Engineer: The target is a MarR family winged helix-turn-helix transcriptional regulator from Eubacteriales.

Target sequence: MEKDKEFTVARLILRMANQIVKNRNLHVKALGLTTEQADSLLFFLSHENAVINDLKDYLRVTHQTARGIVQRMEGKGVVTTRKSPTDGRYQVVSLSEKGRKMGAILLENGIQTGSRLLHGMTPEQEDLFLQLMQLALENVENHPISSGEGMLPPEIL

Starting minibinder: MKIAEFFRRLREKYNGDPMRHSAAALADLEAYAAEAGVDYVDLLTVFVVSHIKKITIEQIEAADKAYPGDPYKMSDRLYEIR

A model of the two together, with the target as the first chain:
């Protein structure tokens, strides 16, 4: 059982995912953010002129929840809001200067995490590893028992 | 070396897409920041904003000319482009 390749692969992926999440949570906490706020910050970094409803759809939460997230981020000086110049019913969310710096630091941490995973590989091994991970992800997504876990938004990469 | 010239060389080194080689590009940013005496986080912010907003090298050069040696003000200007 412990030497079963199929079981071993699944357990190794879970162990890696748990360690990556643990390290990210420590990093995010050190920046003074909740994980939800960090995810929202990266969303606004990559989505110029997004409104609160766009965050709601991205996070798959209620509008009230998304508004609360944005209000807390504004209170921390990470974002600013303003009424849309074309439709005053909507509030456009922009990163403050502080928010842009924190977003860049969060993105750097994601890149460094990837770099650590690839450490000690040749360029050819890195390319193959990425290709095989993409294939494995497609296999999991085509059998939708647990789709979406650990997936990063494509525009962040 | 000027910040814009650094970014021009960075894009040349990585065939126009340094983010595709992000770990290596980050190492180059860190080395340049140390050598040039510019704030690394501000330089990183220029790099990230430029990637996300698809900023041209000509726009980076204009920002560098407006705010020489000041990646903080450069990133703020580049973020407002559109």
């Amino acid at each position: 059982m412990e030497k079963d390749k199929e079981f071993t692969v699944a357990r190794l992926i879970l162990r890696m995912a748990n360690q990556i999440v643990k390290n990210r949570n420590l990093h995010v906490k050190a920046l003074g953010l909740t994980t939800e706020q960090a995810d929202s910050l990266l969303f606004f970094l990559s989505h110029e002129n997004a409104v609160i409803n766009d965050l709601k759809d991205y996070l798959r939460v209620t509008h009230q929840t998304a508004r609360g997230i944005v209000q807390r981020m504004e209170g921390k000086g990470v974002v600013t809001t303003r009424k849309s110049p074309t439709d005053g019913r909507y509030q456009v969310v922009s990163l403050s200067e502080k928010g842009r710096k924190m977003g860049a630091i969060l993105l750097e941490n994601g890149i460094q995490t990837g770099s650590r995973l690839l450490h000690g590989m040749t360029p050819e091994q890195e390319d193959l590893f990425l290709q095989l991970m993409q294939l494995a992800l497609e296999n999991v997504e085509n059998h939708p028992i647990s789709s979406g876990e650990g997936m990063l938004p494509p525009e962040i990469l | 070396m000027k910040i814009a010239e650094f970014f021009r060389r960075l894009r040349e080194k990585y065939n126009g897409d340094p983010m595709r080689h992000s770990a290596a590009a980050l190492a180059d940013l860190e080395a340049y920041a140390a050598e040039a005496g510019v704030d690394y986080v501000d330089l990183l912010t220029v790099f990230v904003v430029s990637h996300i907003k698809k900023i041209t090298i000509e726009q980076i050069e204009a920002a560098d000319k407006a705010y020489p040696g000041d990646p903080y003000k450069m990133s703020d200007r580049l973020y407002e482009i559109r």

Analyst: Every structure and outcome here is a computed view of the interface, not a laboratory measurement.

Engineer: The first round is I52L, in the binder's third helix. Does it cost us any binding?

Analyst: The starting design has no reliable placement on the target, so Ile52 has no assignable partners. Predicted binding holds about level. The leucine variant is just as unsettled, which suggests that moving a branch along this side chain is not enough. We keep Ile52.

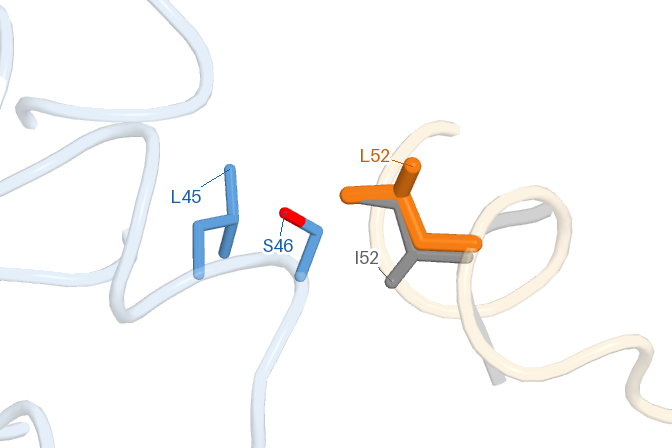
I52L with target Leu45 and Ser46; close-ups show the old side chain in gray, the new one in orange and target residues in blue. Each close-up shows one of several predicted models, with close polar atoms joined by dashes; a bond that most other predictions lack is treated as absent in the text.

Engineer: What would you anticipate from Y40N, in the same helix?

Analyst: Tyr40's contacts are equally uncertain, and the prediction is a decline. Asparagine is smaller and generally less comfortable in a helix, but without a dependable pose the cause stays open.

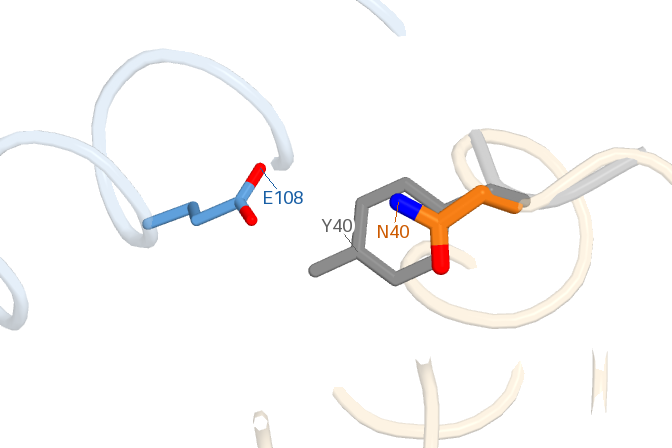
Y40N with target Glu108.

Engineer: Suppose the fifth helix acquires D76W. Which way would binding move?

Analyst: With no partners established for Asp76, I can give only the predicted direction: downward. Trading a small acid for a large aromatic ring still leaves the binder's placement unresolved.

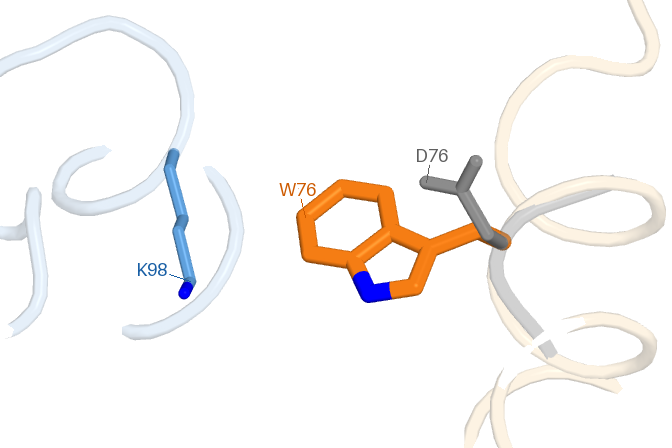
D76W with target Lys98, the old binder superimposed on the new pose.

Engineer: True or false: Y79F, also in the fifth helix, changes binding very little.

Analyst: I cannot say what Tyr79 touches here, but false; predicted binding deteriorates. The substitution removes only a hydroxyl, so that group may matter, though neither version docks reliably enough to show how.

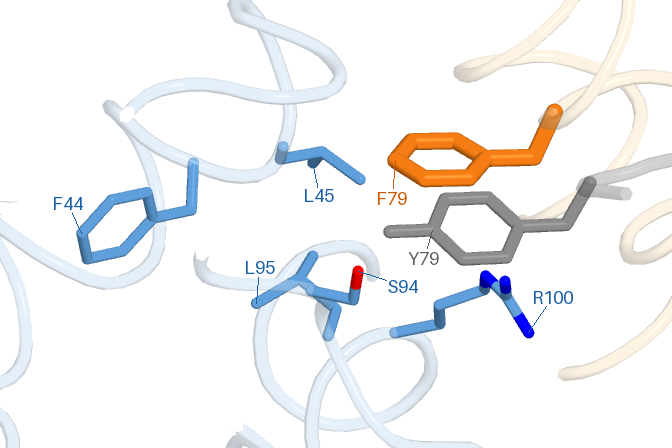
Y79F with target Phe44, Leu45, Ser94, Leu95 and Arg100.

Engineer: Back at binder Asp76, whose partners are still unknown, does D76F cost us anything?

Analyst: Yes, binding is predicted to weaken, again with no trustworthy pose to explain it. Both aromatics fare worse than the acid, hinting that this position prefers something small or polar. The starting sequence remains the working design.

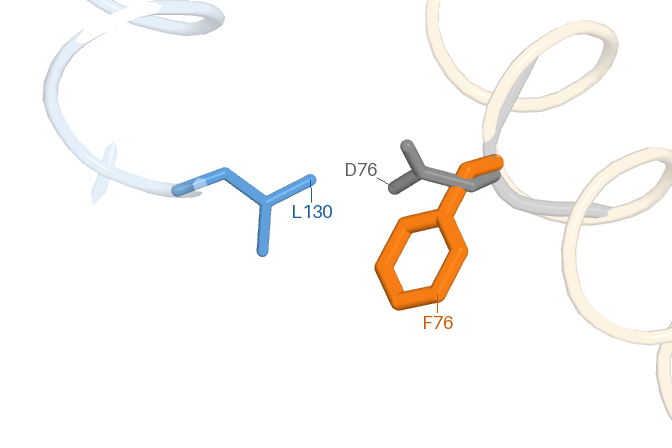
D76F with target Leu130, the old binder superimposed on the new pose.

Engineer: Binder Ile52 still has no defined contacts. What would you expect from I52F?

Analyst: A large predicted improvement. The binder now takes a well-defined position, with its Phe52 resting against target Leu45, Ser46 and Leu107. The broad ring probably spans this mostly nonpolar patch in a way isoleucine and leucine cannot. I52F enters the working design.

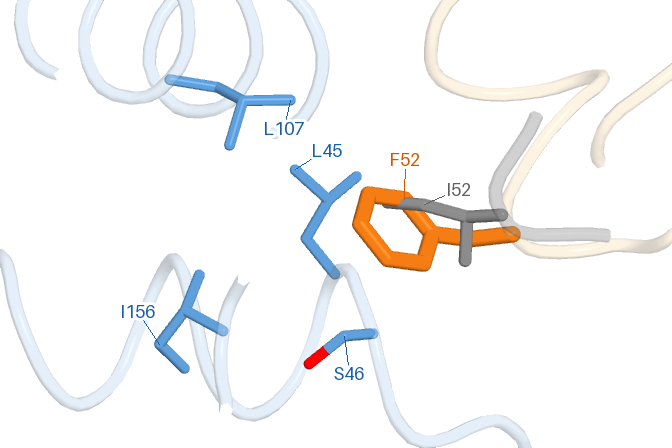
I52F with target Leu45, Ser46, Leu107 and Ile156.

Engineer: In that design, Thr45 of the binder's third helix lies against target Arg100. Where would T45K take binding?

Analyst: Sharply downward, the prediction says, and the pose becomes uncertain again. Lysine would put a long, positively charged side chain beside a positive arginine, so repulsion or crowding is a plausible cause.

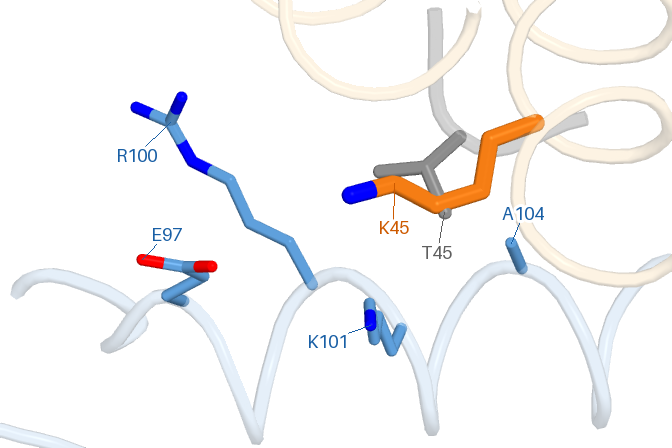
T45K with target Glu97, Arg100, Lys101 and Ala104.

Engineer: Ala23, in the binder's second helix, only grazes target Ile111 and Ser115. True or false: A23Y makes little difference.

Analyst: False; modelled binding deteriorates badly, and no reliable placement survives. A light contact need not mean there is space to fill. This spot probably has room for a methyl group but not for a tyrosine ring.

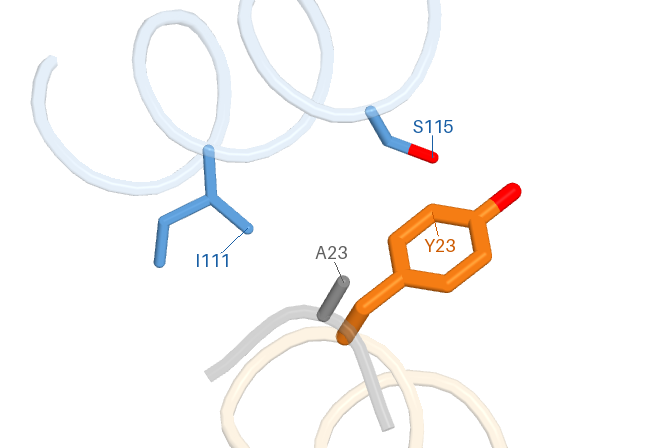
A23Y with target Ile111 and Ser115.

Engineer: Binder Asp76 now forms a salt bridge with target Arg100, but also sits near the negative charge of target Glu97. Does D76N cost us binding?

Analyst: No, it gains predicted binding. Asn76 hydrogen-bonds to both residues and nestles against Glu97. A neutral amide of similar size likely relieves the repulsion while keeping a polar link to the arginine, which seems worth more than the salt bridge. D76N joins I52F in the working design.

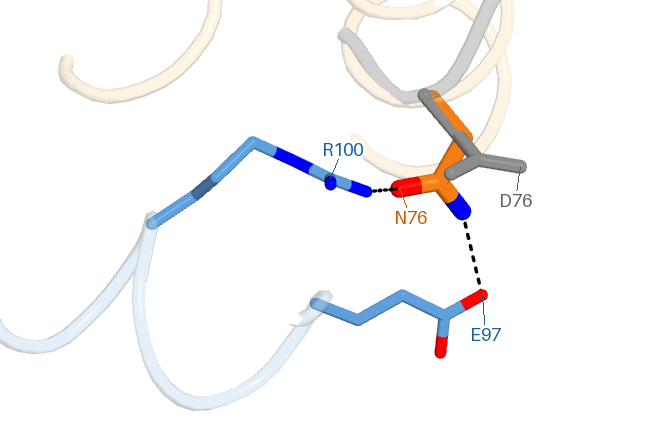
D76N with target Glu97 and Arg100.

Engineer: Ser22, in the binder's second helix, sits against target Ile111. What do you anticipate from S22Y?

Analyst: A steep decline in predicted binding. The variant cannot be placed with confidence, so its contacts are unknown. Since little serine already reaches the target, tyrosine probably forces the surfaces apart, as it may at neighboring position 23.

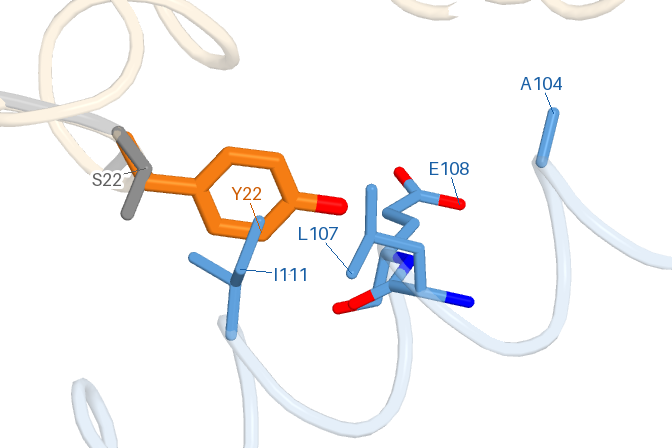
S22Y with target Ala104, Leu107, Glu108 and Ile111, the variant superimposed on the earlier design's pose.

Engineer: Return to binder Thr45, lying against target Arg100. If the working design acquires T45D, which way does binding go?

Analyst: Far downward, by the prediction. Asp45 does form a salt bridge with Arg100, but binder Val41 loses its packing against target Ile105. With both charges faring badly here, I infer that threonine's compact, uncharged shape helps the helix seat closely. Thr45 stays.

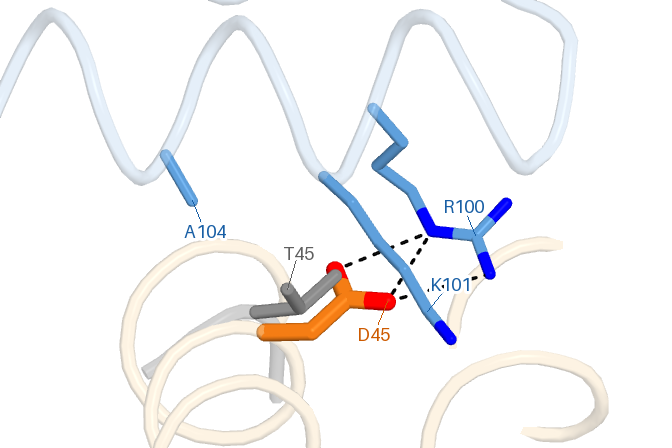
T45D with target Arg100, Lys101 and Ala104.

Engineer: Binder Phe52 covers target Leu45, Ser46 and Leu107. True or false: F52M changes binding very little.

Analyst: False; computed binding falls a long way. Met52 keeps Leu45 and Ser46 but loses Leu107. Methionine is hydrophobic too, yet its slender, flexible chain apparently cannot cover the patch as a flat ring does.

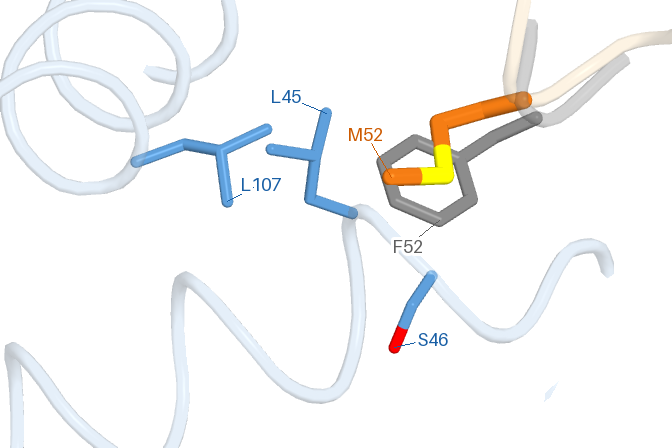
F52M with target Leu45, Ser46 and Leu107.

Engineer: Glu30, in the binder's second helix, makes no consistent contact with the target. Is there a cost to E30R?

Analyst: No, binding is predicted to improve. Arg30 forms a salt bridge with target Glu108. Reversing the charge probably helps by giving that acid a complementary partner on a side chain long enough to reach it. E30R is carried forward with I52F and D76N.

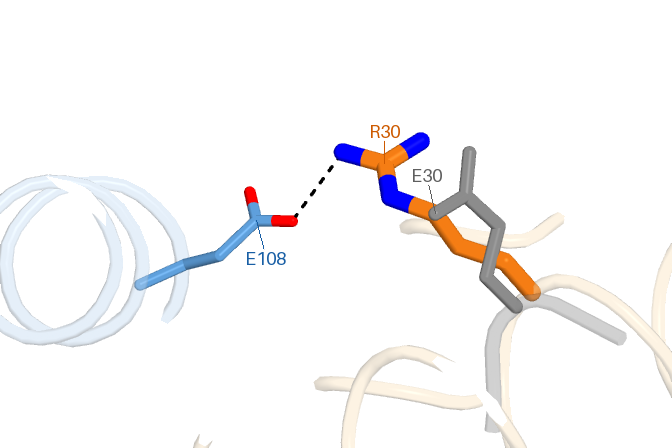
E30R with target Glu108.

Engineer: With binder Arg30 paired to target Glu108, what would you expect from R30K?

Analyst: Essentially no predicted change. Lys30 makes the same salt bridge, suggesting that positive charge and reach matter more than arginine's particular head group. The working design keeps Arg30.

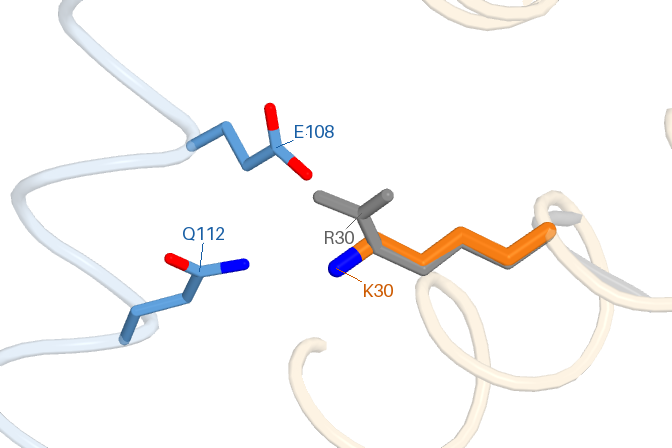
R30K with target Glu108 and Gln112.

Engineer: Val48, in the binder's third helix, tucks against target Leu45, Ala104 and Leu107. In which direction would V48Y move binding?

Analyst: Strongly downward, according to the prediction. Tyr48 still meets Ala104 and Leu107 but gives up Leu45. Valine seems well matched to this nonpolar hollow, whereas tyrosine is probably too long and bulky to settle into it.

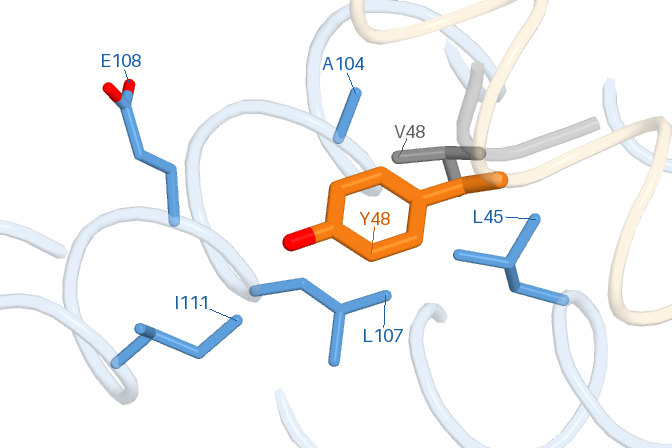
V48Y with target Leu45, Ala104, Leu107, Glu108 and Ile111.

Engineer: True or false: F52L, replacing the binder ring that touches target Leu45, Ser46 and Leu107, leaves binding much as it is.

Analyst: False; predicted binding is far weaker. Like methionine, Leu52 reaches Leu45 and Ser46 but misses Leu107. Packing is also lost between binder Lys53 and target Glu48, and between binder Tyr79 and target Leu95. The ring may therefore steady the interface well beyond its own patch.

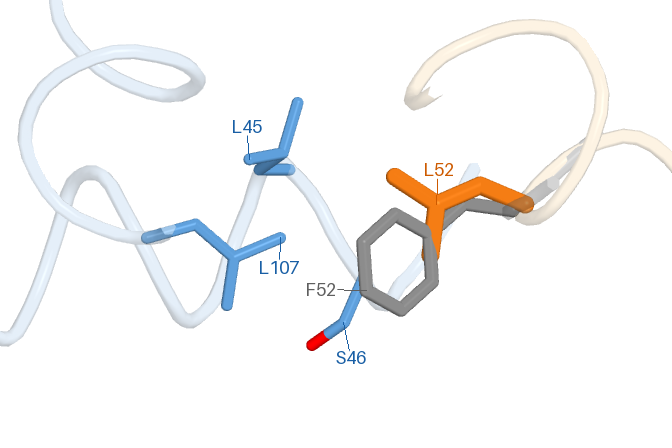
F52L with target Leu45, Ser46 and Leu107.

Engineer: Val49, in the binder's third helix, just brushes target Arg100. Does V49E cost us anything?

Analyst: Yes, a great deal of predicted binding. Glu49 packs against Arg100 and forms a salt bridge with it, so the contacts do not explain the loss. One possibility is that stripping water from the acid costs more than the pairing repays.

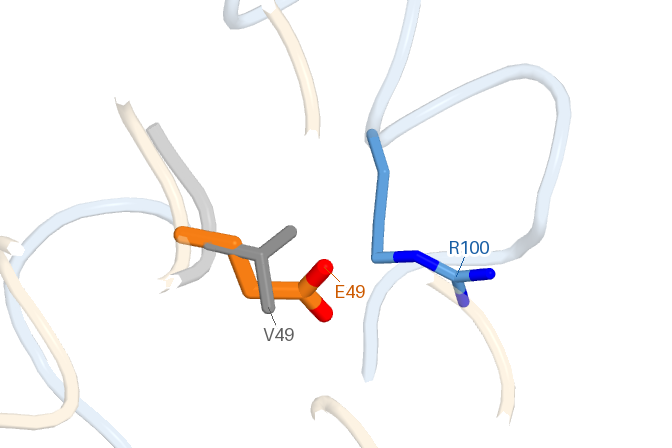
V49E with target Arg100.

Engineer: In the working design, binder Tyr40 lies against target Glu108 and hydrogen-bonds to it. What do you anticipate from Y40H?

Analyst: About the same predicted binding. His40 preserves both the packing and the hydrogen bond. A ring bearing a hydrogen-bond donor may be what counts, which would also fit asparagine's decline in the earlier round, although that design had no settled pose. Tyr40 stays.

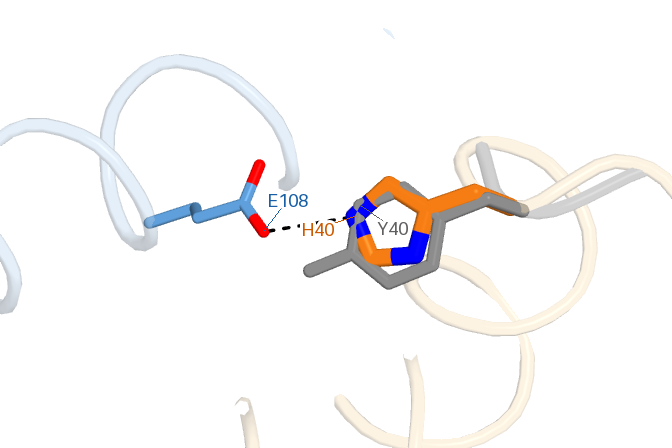
Y40H with target Glu108.

Engineer: Which design comes out best overall?

Analyst: The one carrying I52F, D76N and E30R. Its predicted binding is far better than the starting design's, and its interface is modelled with confidence.

Final sequence: MKIAEFFRRLREKYNGDPMRHSAAALADLRAYAAEAGVDYVDLLTVFVVSHFKKITIEQIEAADKAYPGDPYKMSNRLYEIR

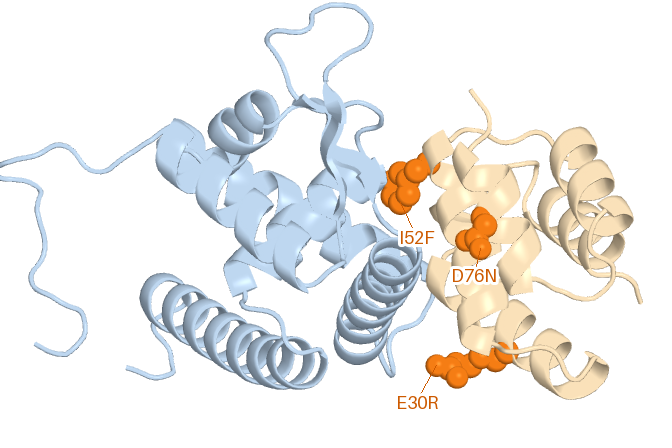
The whole final complex, with the target in pale blue, the binder in pale orange and the side chains that differ from the start as orange spheres.

Engineer: So what does this target want from a binder?

Analyst: The predictions favor a closely fitted third helix: an aromatic ring at binder position 52 spanning target Leu45, Ser46 and Leu107, a compact hydrophobic side chain at binder position 48, and uncharged Thr45 against target Arg100. Binder Leu26, Val41 and Leu44 add packing along the same target helix as that arginine, though no round tests them.

Around that core, they favor matched polar groups. Target Glu108 suits arginine or lysine at binder position 30 and tyrosine or histidine at binder position 40. The mixed charges of target Glu97 and Arg100 suit a neutral amide at binder position 76. Also untested, binder Asp42 and Lys53 pair with target Lys101 and Glu48 respectively, while binder Tyr72 hydrogen-bonds to target Glu97 and binder Tyr79 to the backbone of target Leu95.

On the binder, the predictions argue against tyrosine's bulk at 22, 23 or 48, an aliphatic replacement for Phe52, either charge at 45, and an acid at 49. They favor a new salt bridge from a previously idle position such as 30, but not from 45 or 49, where the small, uncharged side chains fare far better.